The target is acyl carrier protein from Bacteroidota.

Target sequence: MKEELLYKIAEILEEDEITIEDELNGFDEWDSLTGLSIIALVDSEYNKTLSNEQIKQFVTVGDLVAFILE

Starting nanobody, numbered sequentially along its chain: QVQLVESGGGVVQPGRSLRLSCAASGSVSSISRMGWYRQAPGKQRELVASIRIRKDRINYADSVKGRFTISRDNSKNTMYLQMNSLKPEDTAVYYCYAILDREGRVVVTPSDYYWGQGTQVTVSS

Here is the predicted structure of the unmutated complex.
């Protein structure tokens, strides 16, 4: 569900608090390594392919979540 | 469990400045994030600036970077938004908000937000 996905994203980003309005570039841990972790999560648990180019286009956490859950 | 009171709004000409204040009372030690949203007529509300208190990190919307500065005075439990070089597109109701910590909660939902009543800022010639 949406909340469970948000929790997993926060764990990857090492954040103790996350909102859908947060900008991805505002997280200290938002980088290519955590991007790869998110790509792996999406492939393994949501059966979607997310490219490195696509992940760079998302601005907010909400944008990312909407893509994953569509 | 927290009350937020905004002040400092008004009508100003383009290029001028305003300073908004948000005084917090109640469970202020539980606040994990404070900031400002704004909503123009017919538009969705948008984040303007925020402070993540434990991370000591400040974020600004791109549209206000370099013009607006958010700050806190710990002795007064008051947050400020200094708005310089105001433009007509900055016209909106500005809302102070706070998010309180809750045990073990990582994911913030709309029910976790505490809002002030809003203060009108109008930038017009």

Every structure and every effect on binding described here was predicted by computation, not measured.

## Variant 1: K55Y

Swapping the nanobody's CDR2 lysine for tyrosine, K55Y, was predicted to weaken binding. Lys55 had formed a salt bridge with target Glu15, which a neutral tyrosine cannot reproduce. That loss is a plausible cause, although the variant could not be placed reliably on the target. The starting design remained the incumbent, the best so far.

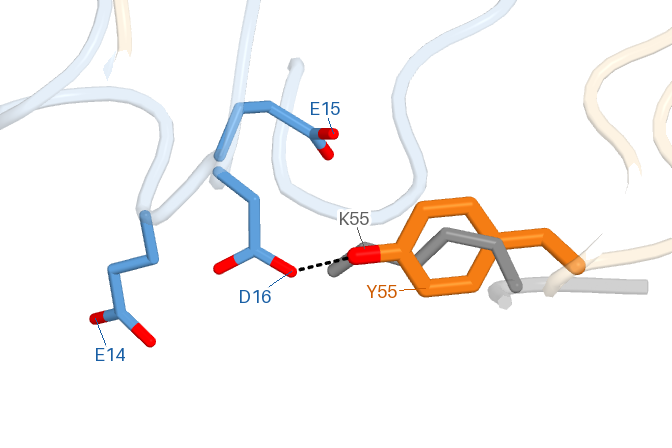
K55Y beside target Glu14, Glu15 and Asp16, with the old side chain gray, the new one orange and target residues blue. These views use one predicted model apiece and draw its polar contacts as dashes; some don't hold up in repeat predictions, and the text doesn't count them.

## Variant 2: V108Q

Computed binding went down with V108Q in CDR3. Val108 had rested against target Glu17, Ile18 and Thr19, its backbone hydrogen-bonded to that of Ile18. Glutamine's placement was uncertain, but a longer, polar side chain may fit this spot poorly.

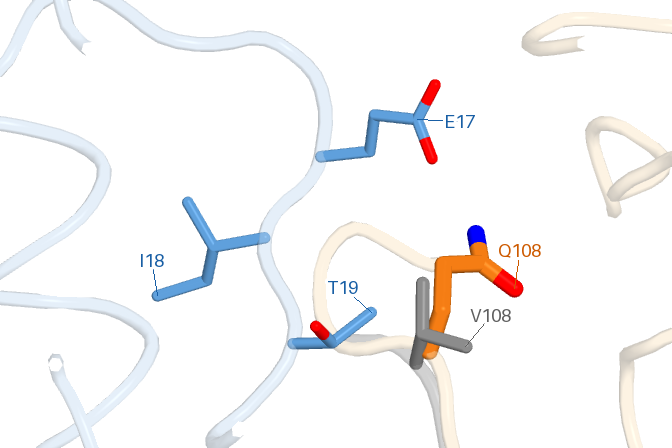
V108Q with target Glu17, Ile18 and Thr19.

## Variant 3: V107I

Next door, V107I left predicted binding about the same, and the incumbent stayed. Val107 lay against Glu3, Leu6 and Tyr7 on a target helix. Isoleucine is similarly hydrophobic and branched, which may explain the tie, though no dependable pose emerged.

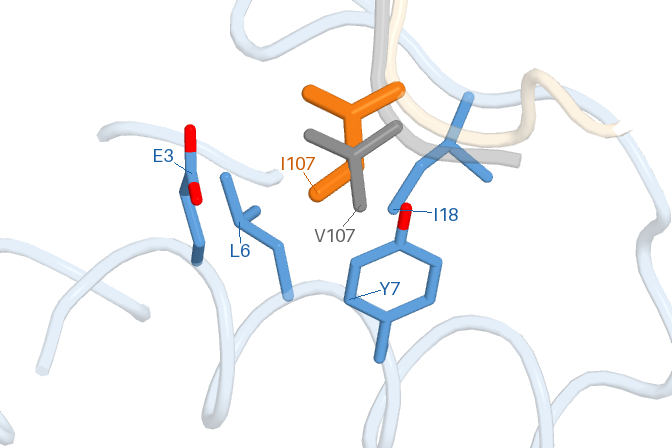
V107I with target Glu3, Leu6, Tyr7 and Ile18.

## Variant 4: M34I and N59Q

Together, M34I in CDR1 and N59Q in CDR2 were expected to help, and this variant became the incumbent. Position 34 had no consistent target contact before or after. Asn59 had only grazed target Gly26, whereas the longer Gln59 hydrogen-bonded to the backbone of Glu21 and Glu23 and leaned on Asp22 and Glu23.

Elsewhere, binder Arg33 gained packing against target Thr19, as did Leu47 against Glu21. Binder Lys65 formed a salt bridge with Glu23, while Arg57 lost its bridge to Glu15. Glutamine's reach is an attractive explanation, but neither mutation was tested alone.

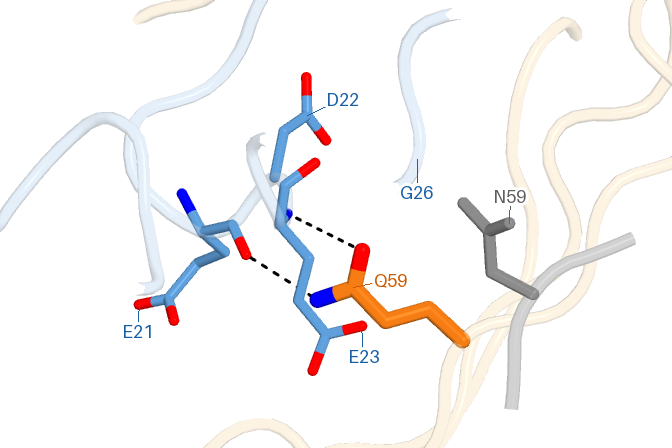
N59Q with target Glu21, Asp22, Glu23 and Gly26.

## Variant 5: S32R

The CDR1 mutation S32R lowered computed binding. Serine's hydrogen bond to target Glu17 gave way to a salt bridge and packing. However, binder Arg105 lost its own bridge to Glu17, Val108 ceded its contact there to Val106, and Arg33 came away from target Thr19. The new arginine probably competed for a glutamate that was already well served.

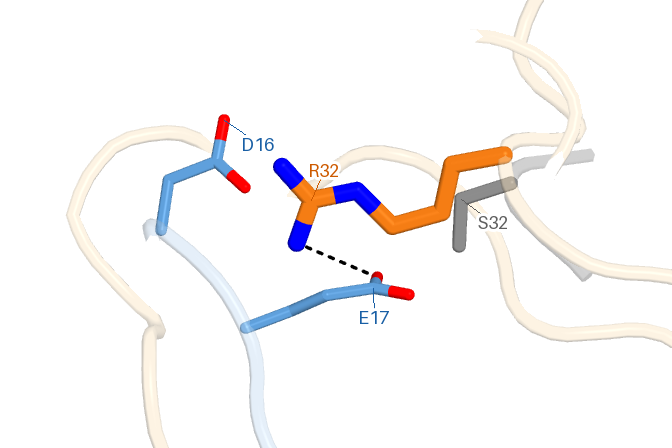
S32R with target Asp16 and Glu17.

## Variant 6: V107L

V107L was predicted to weaken binding sharply. Valine's fit against target Glu3, Leu6 and Tyr7 gave way to an uncertain pose. Leucine branches farther from the backbone than valine or isoleucine, so shape may matter here as well as hydrophobicity.

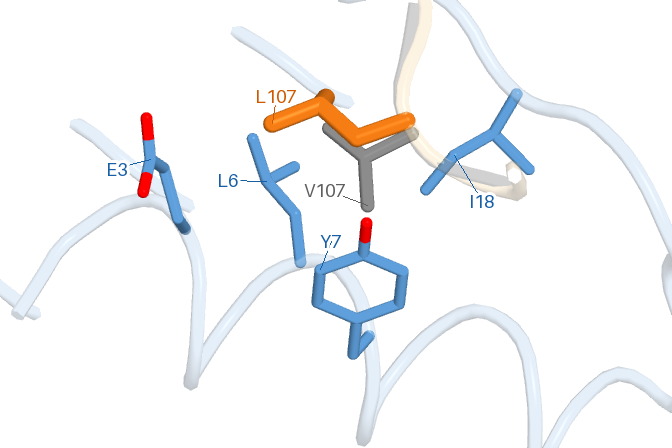
V107L with target Glu3, Leu6, Tyr7 and Ile18.

## Variant 7: R33N and V107H

Combining R33N in CDR1 with V107H sent computed binding far down. Arg33 had formed salt bridges with target Glu17 and Asp22 and touched Thr19. Asparagine removed that charge, while histidine put a polar ring where valine had met the target helix. Either could be costly, and no trustworthy pose was available to clarify matters.

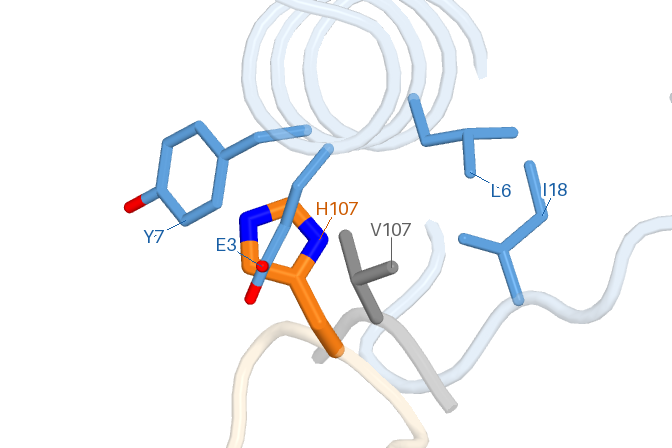
V107H, laid onto the earlier design's pose, with target Glu3, Leu6, Tyr7 and Ile18.

## Variant 8: Q59N and V107I

The reversion Q59N, paired with V107I, was expected to hurt. Ile107 kept valine's helix contacts, but Asn59 bonded to the backbone of target Gly26 instead of Glu21 and Glu23. Binder Arg33 and Leu47 lost packing, and CDR2's salt bridges were reshuffled. Since V107I had been neutral in the starting design, the shorter side chain at 59 is the likelier cause.

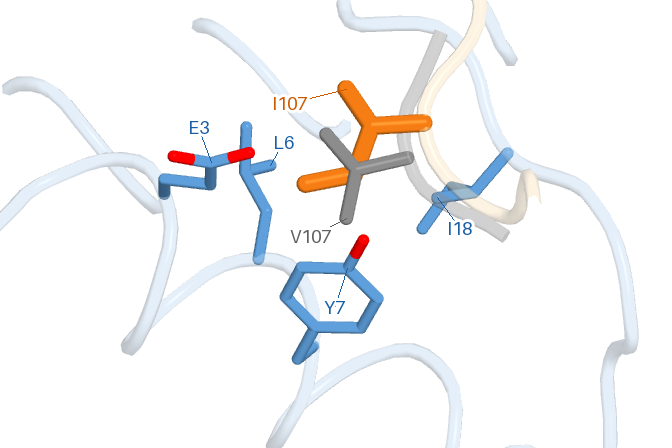
V107I with target Glu3, Leu6, Tyr7 and Ile18.

## Variant 9: V107Y

With V107Y, computed binding fell. Tyrosine hydrogen-bonded to target Glu3 and still lay against Glu3 and Leu6, but no longer against Tyr7. Binder Arg33 also lost its contact with Thr19. The added bond apparently did not repay the lost packing.

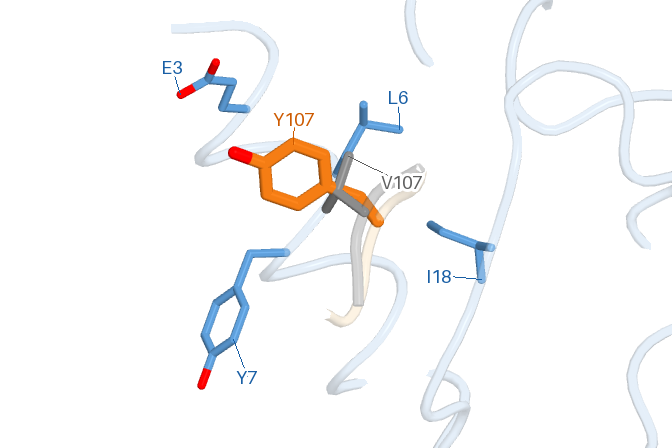
V107Y with target Glu3, Leu6, Tyr7 and Ile18.

## Variant 10: V108P

V108P made little difference to predicted binding and was not kept. Proline retained contact with target Glu17 and Thr19 but lost both the packing and the backbone hydrogen bond with Ile18, the latter consistent with its lack of an amide hydrogen. The contacts do not explain why this cost so little.

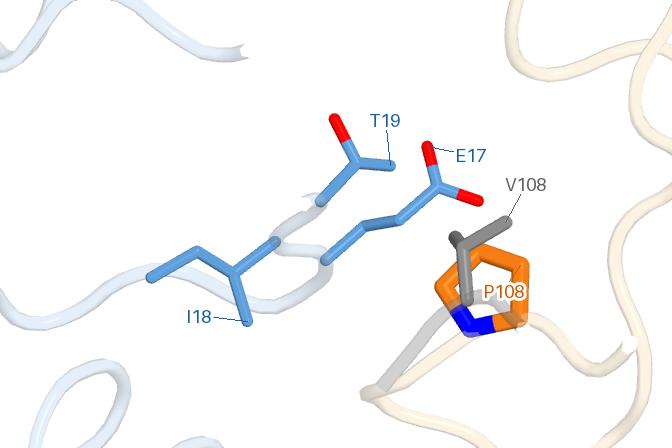
V108P with target Glu17, Ile18 and Thr19.

## Variant 11: Q59N and D101R

Q59N together with D101R in CDR3 was expected to hurt badly. Gln59 had held the target loop from Glu21 to Glu23, while Asp101 had made no lasting contact. The variant had no well-defined pose, so the contacts cannot account for the size of the drop or divide it between the mutations.

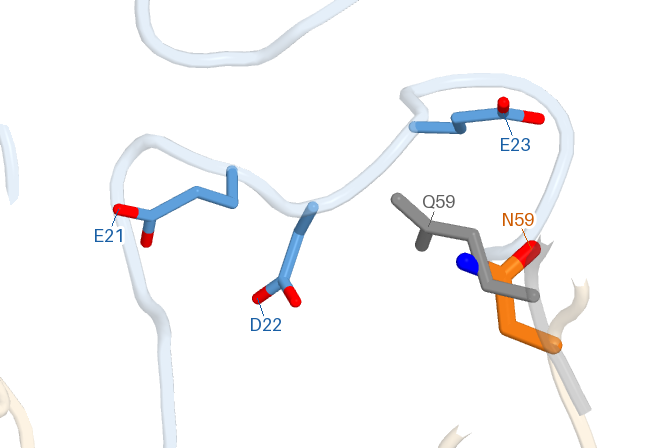
Q59N with target Glu21, Asp22 and Glu23.

## Variant 12: R33L

On its own, R33L brought a large fall in computed binding. Leucine's position could not be established, but it has no charge to replace arginine's salt bridges with target Glu17 and Asp22. This suggests that the acidic loop needs a positive partner here, consistent with the variant containing R33N.

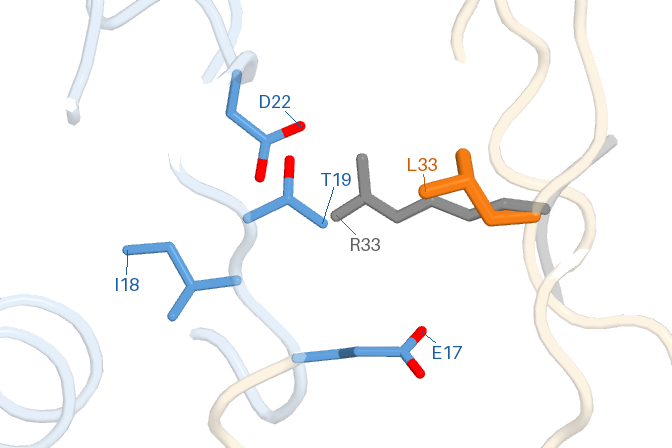
R33L with target Glu17, Ile18, Thr19 and Asp22.

## Variant 13: R57Y

In CDR2, R57Y was predicted to strengthen binding and was carried forward. Arg57 had formed a salt bridge with target Asp28. Tyrosine instead hydrogen-bonded to Glu23 and settled against Glu23, Asn25 and Gly26.

Binder Arg52 gave up its bridge to target Glu15 for packing against Asp22 and Gly26 and a bond to the Glu23 backbone. A like-charge encounter between binder Asp62 and target Glu23 also disappeared. The closer fit seems to have outweighed the lost charge pairs.

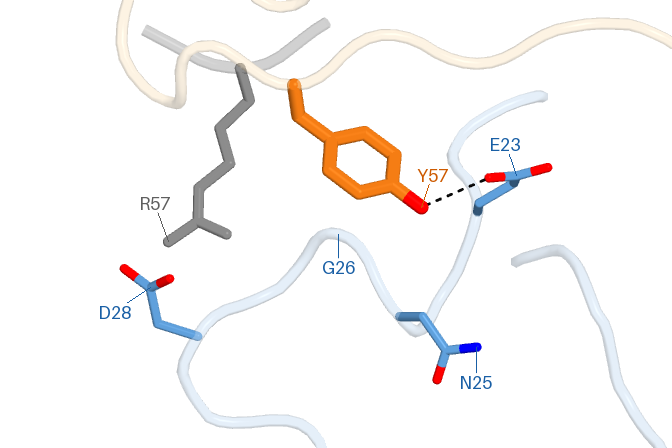
R57Y with target Glu23, Asn25, Gly26 and Asp28.

## Variant 14: D101R

Computed binding went up with D101R alone, making this the incumbent. In the preceding incumbent, Asp101 had sat near target Glu17, acid beside acid. Arginine replaced that likely repulsion with a salt bridge to Asp16, and binder Tyr113 gained a hydrogen bond to target Glu21. Variant 11 had carried the same mutation with Asn59 and Arg57, so its poor showing was no guide to D101R in this setting.

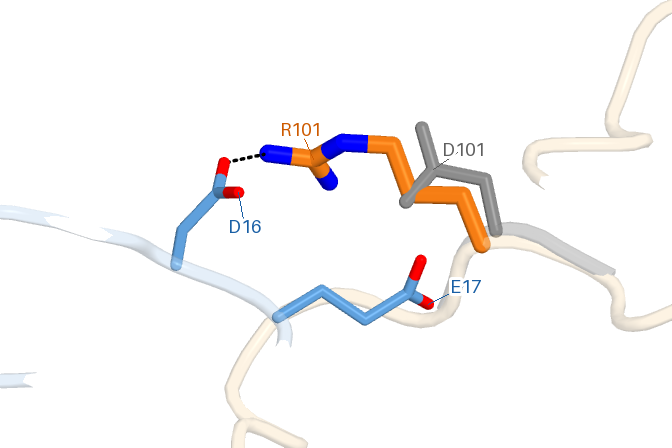
D101R with target Asp16 and Glu17.

## Variant 15: Y57S

Y57S was predicted to weaken binding greatly. Serine kept none of tyrosine's contacts with target Glu23, Asn25 and Gly26, and binder Arg52 left Asp22 to pair with Glu15 again. Evidently a hydroxyl was not enough without the ring's reach and surface.

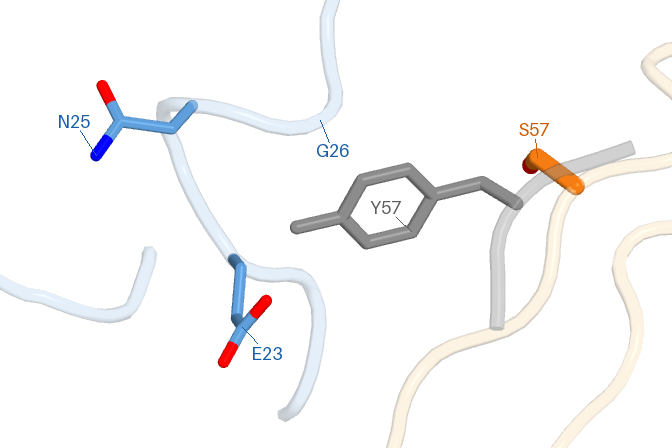
Y57S with target Glu23, Asn25 and Gly26.

## Variant 16: K55P and R101T

Computed binding dropped steeply with K55P and R101T. Lys55 had bridged to target Glu15 and Asp28, whereas proline made no stable contact. Thr101 merely brushed Glu17, giving up arginine's bridge to Asp16, and binder Arg52 lost its hold on Asp22. Removing positive charge probably mattered, and proline may have distorted CDR2, but these effects were not separated.

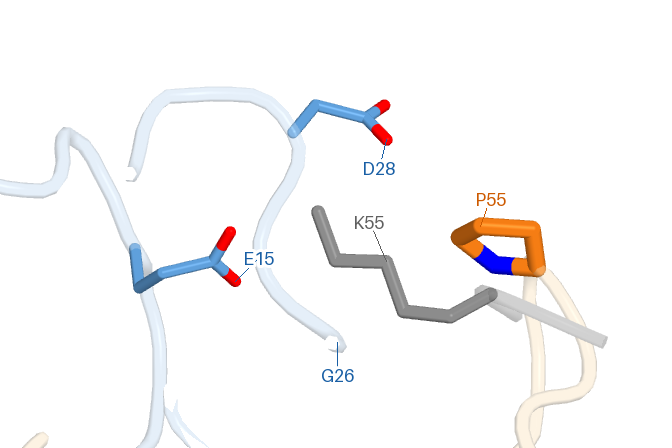
K55P with target Glu15, Gly26 and Asp28.

## Variant 17: R52K and R54K

The charge-preserving CDR2 pair R52K and R54K was expected to hurt. Arg52 had engaged target Asp22, Glu23 and Gly26, while Lys52 only bonded to the Gly26 backbone. Arg54's salt bridge with target Asp16 dwindled to a glancing touch. At one or both positions, arginine's broad, flat tip appears to offer more than charge.

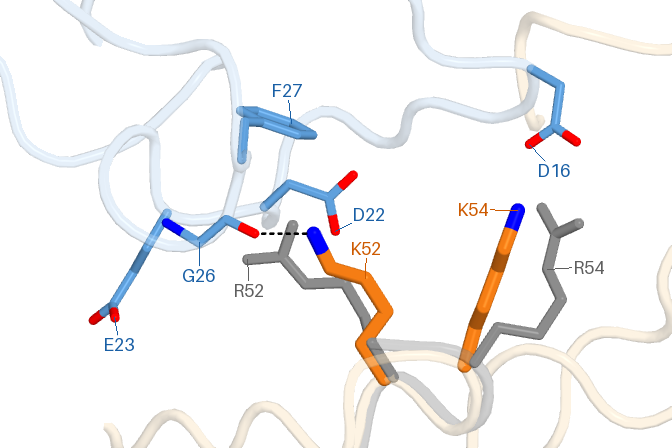
R52K and R54K with target Asp16, Asp22, Glu23, Gly26 and Phe27.

## What this target wants from a binder

The best design was variant 14, carrying M34I, R57Y, N59Q and D101R. Its predicted binding was far stronger than the starting design's, with a confidently modelled interface.

Final sequence: QVQLVESGGGVVQPGRSLRLSCAASGSVSSISRIGWYRQAPGKQRELVASIRIRKDYIQYADSVKGRFTISRDNSKNTMYLQMNSLKPEDTAVYYCYAILRREGRVVVTPSDYYWGQGTQVTVSS

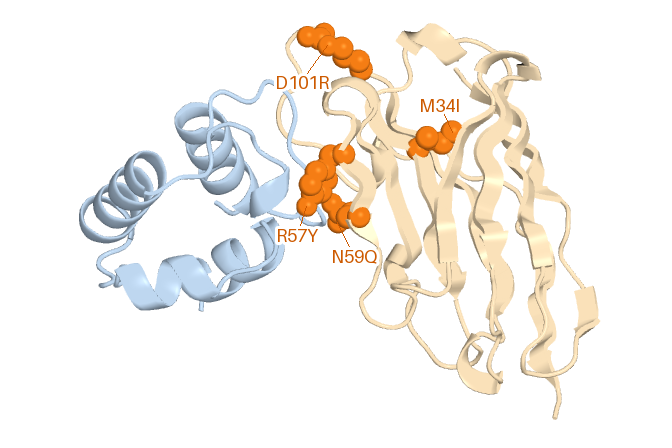
The final complex, with the target pale blue, the binder pale orange and side chains that differ from the start as orange spheres.

The predictions favor positive side chains facing the target's acidic loops. Binder Arg33 paired with Glu17 and Asp22, Arg52 with Asp22, Arg54 and Arg101 with Asp16, Lys55 with Glu15 and Asp28, and Arg105 with Glu17.

Along target Glu21 to Gly26, they favor neutral side chains long enough to pack and hydrogen-bond, namely Tyr57 and probably Gln59, supported by Tyr37, Leu47 and Tyr113 around Glu21. In CDR3, they favor compact nonpolar residues: Val106 and Val108 paired with the backbone of target Ile18, while Val107 met the helix. Isoleucine at 107 and proline at 108 were tolerated singly, without gain.

The changes to avoid, by these predictions, are removing the charge at 33 or 55, shrinking 57 or 59, putting leucine or tyrosine at 107 or glutamine at 108, and replacing both Arg52 and Arg54 with lysine. Even on this acidic surface, positive charge needs its own partner: arginine at 32 appeared to displace an existing salt bridge, and computed binding went down.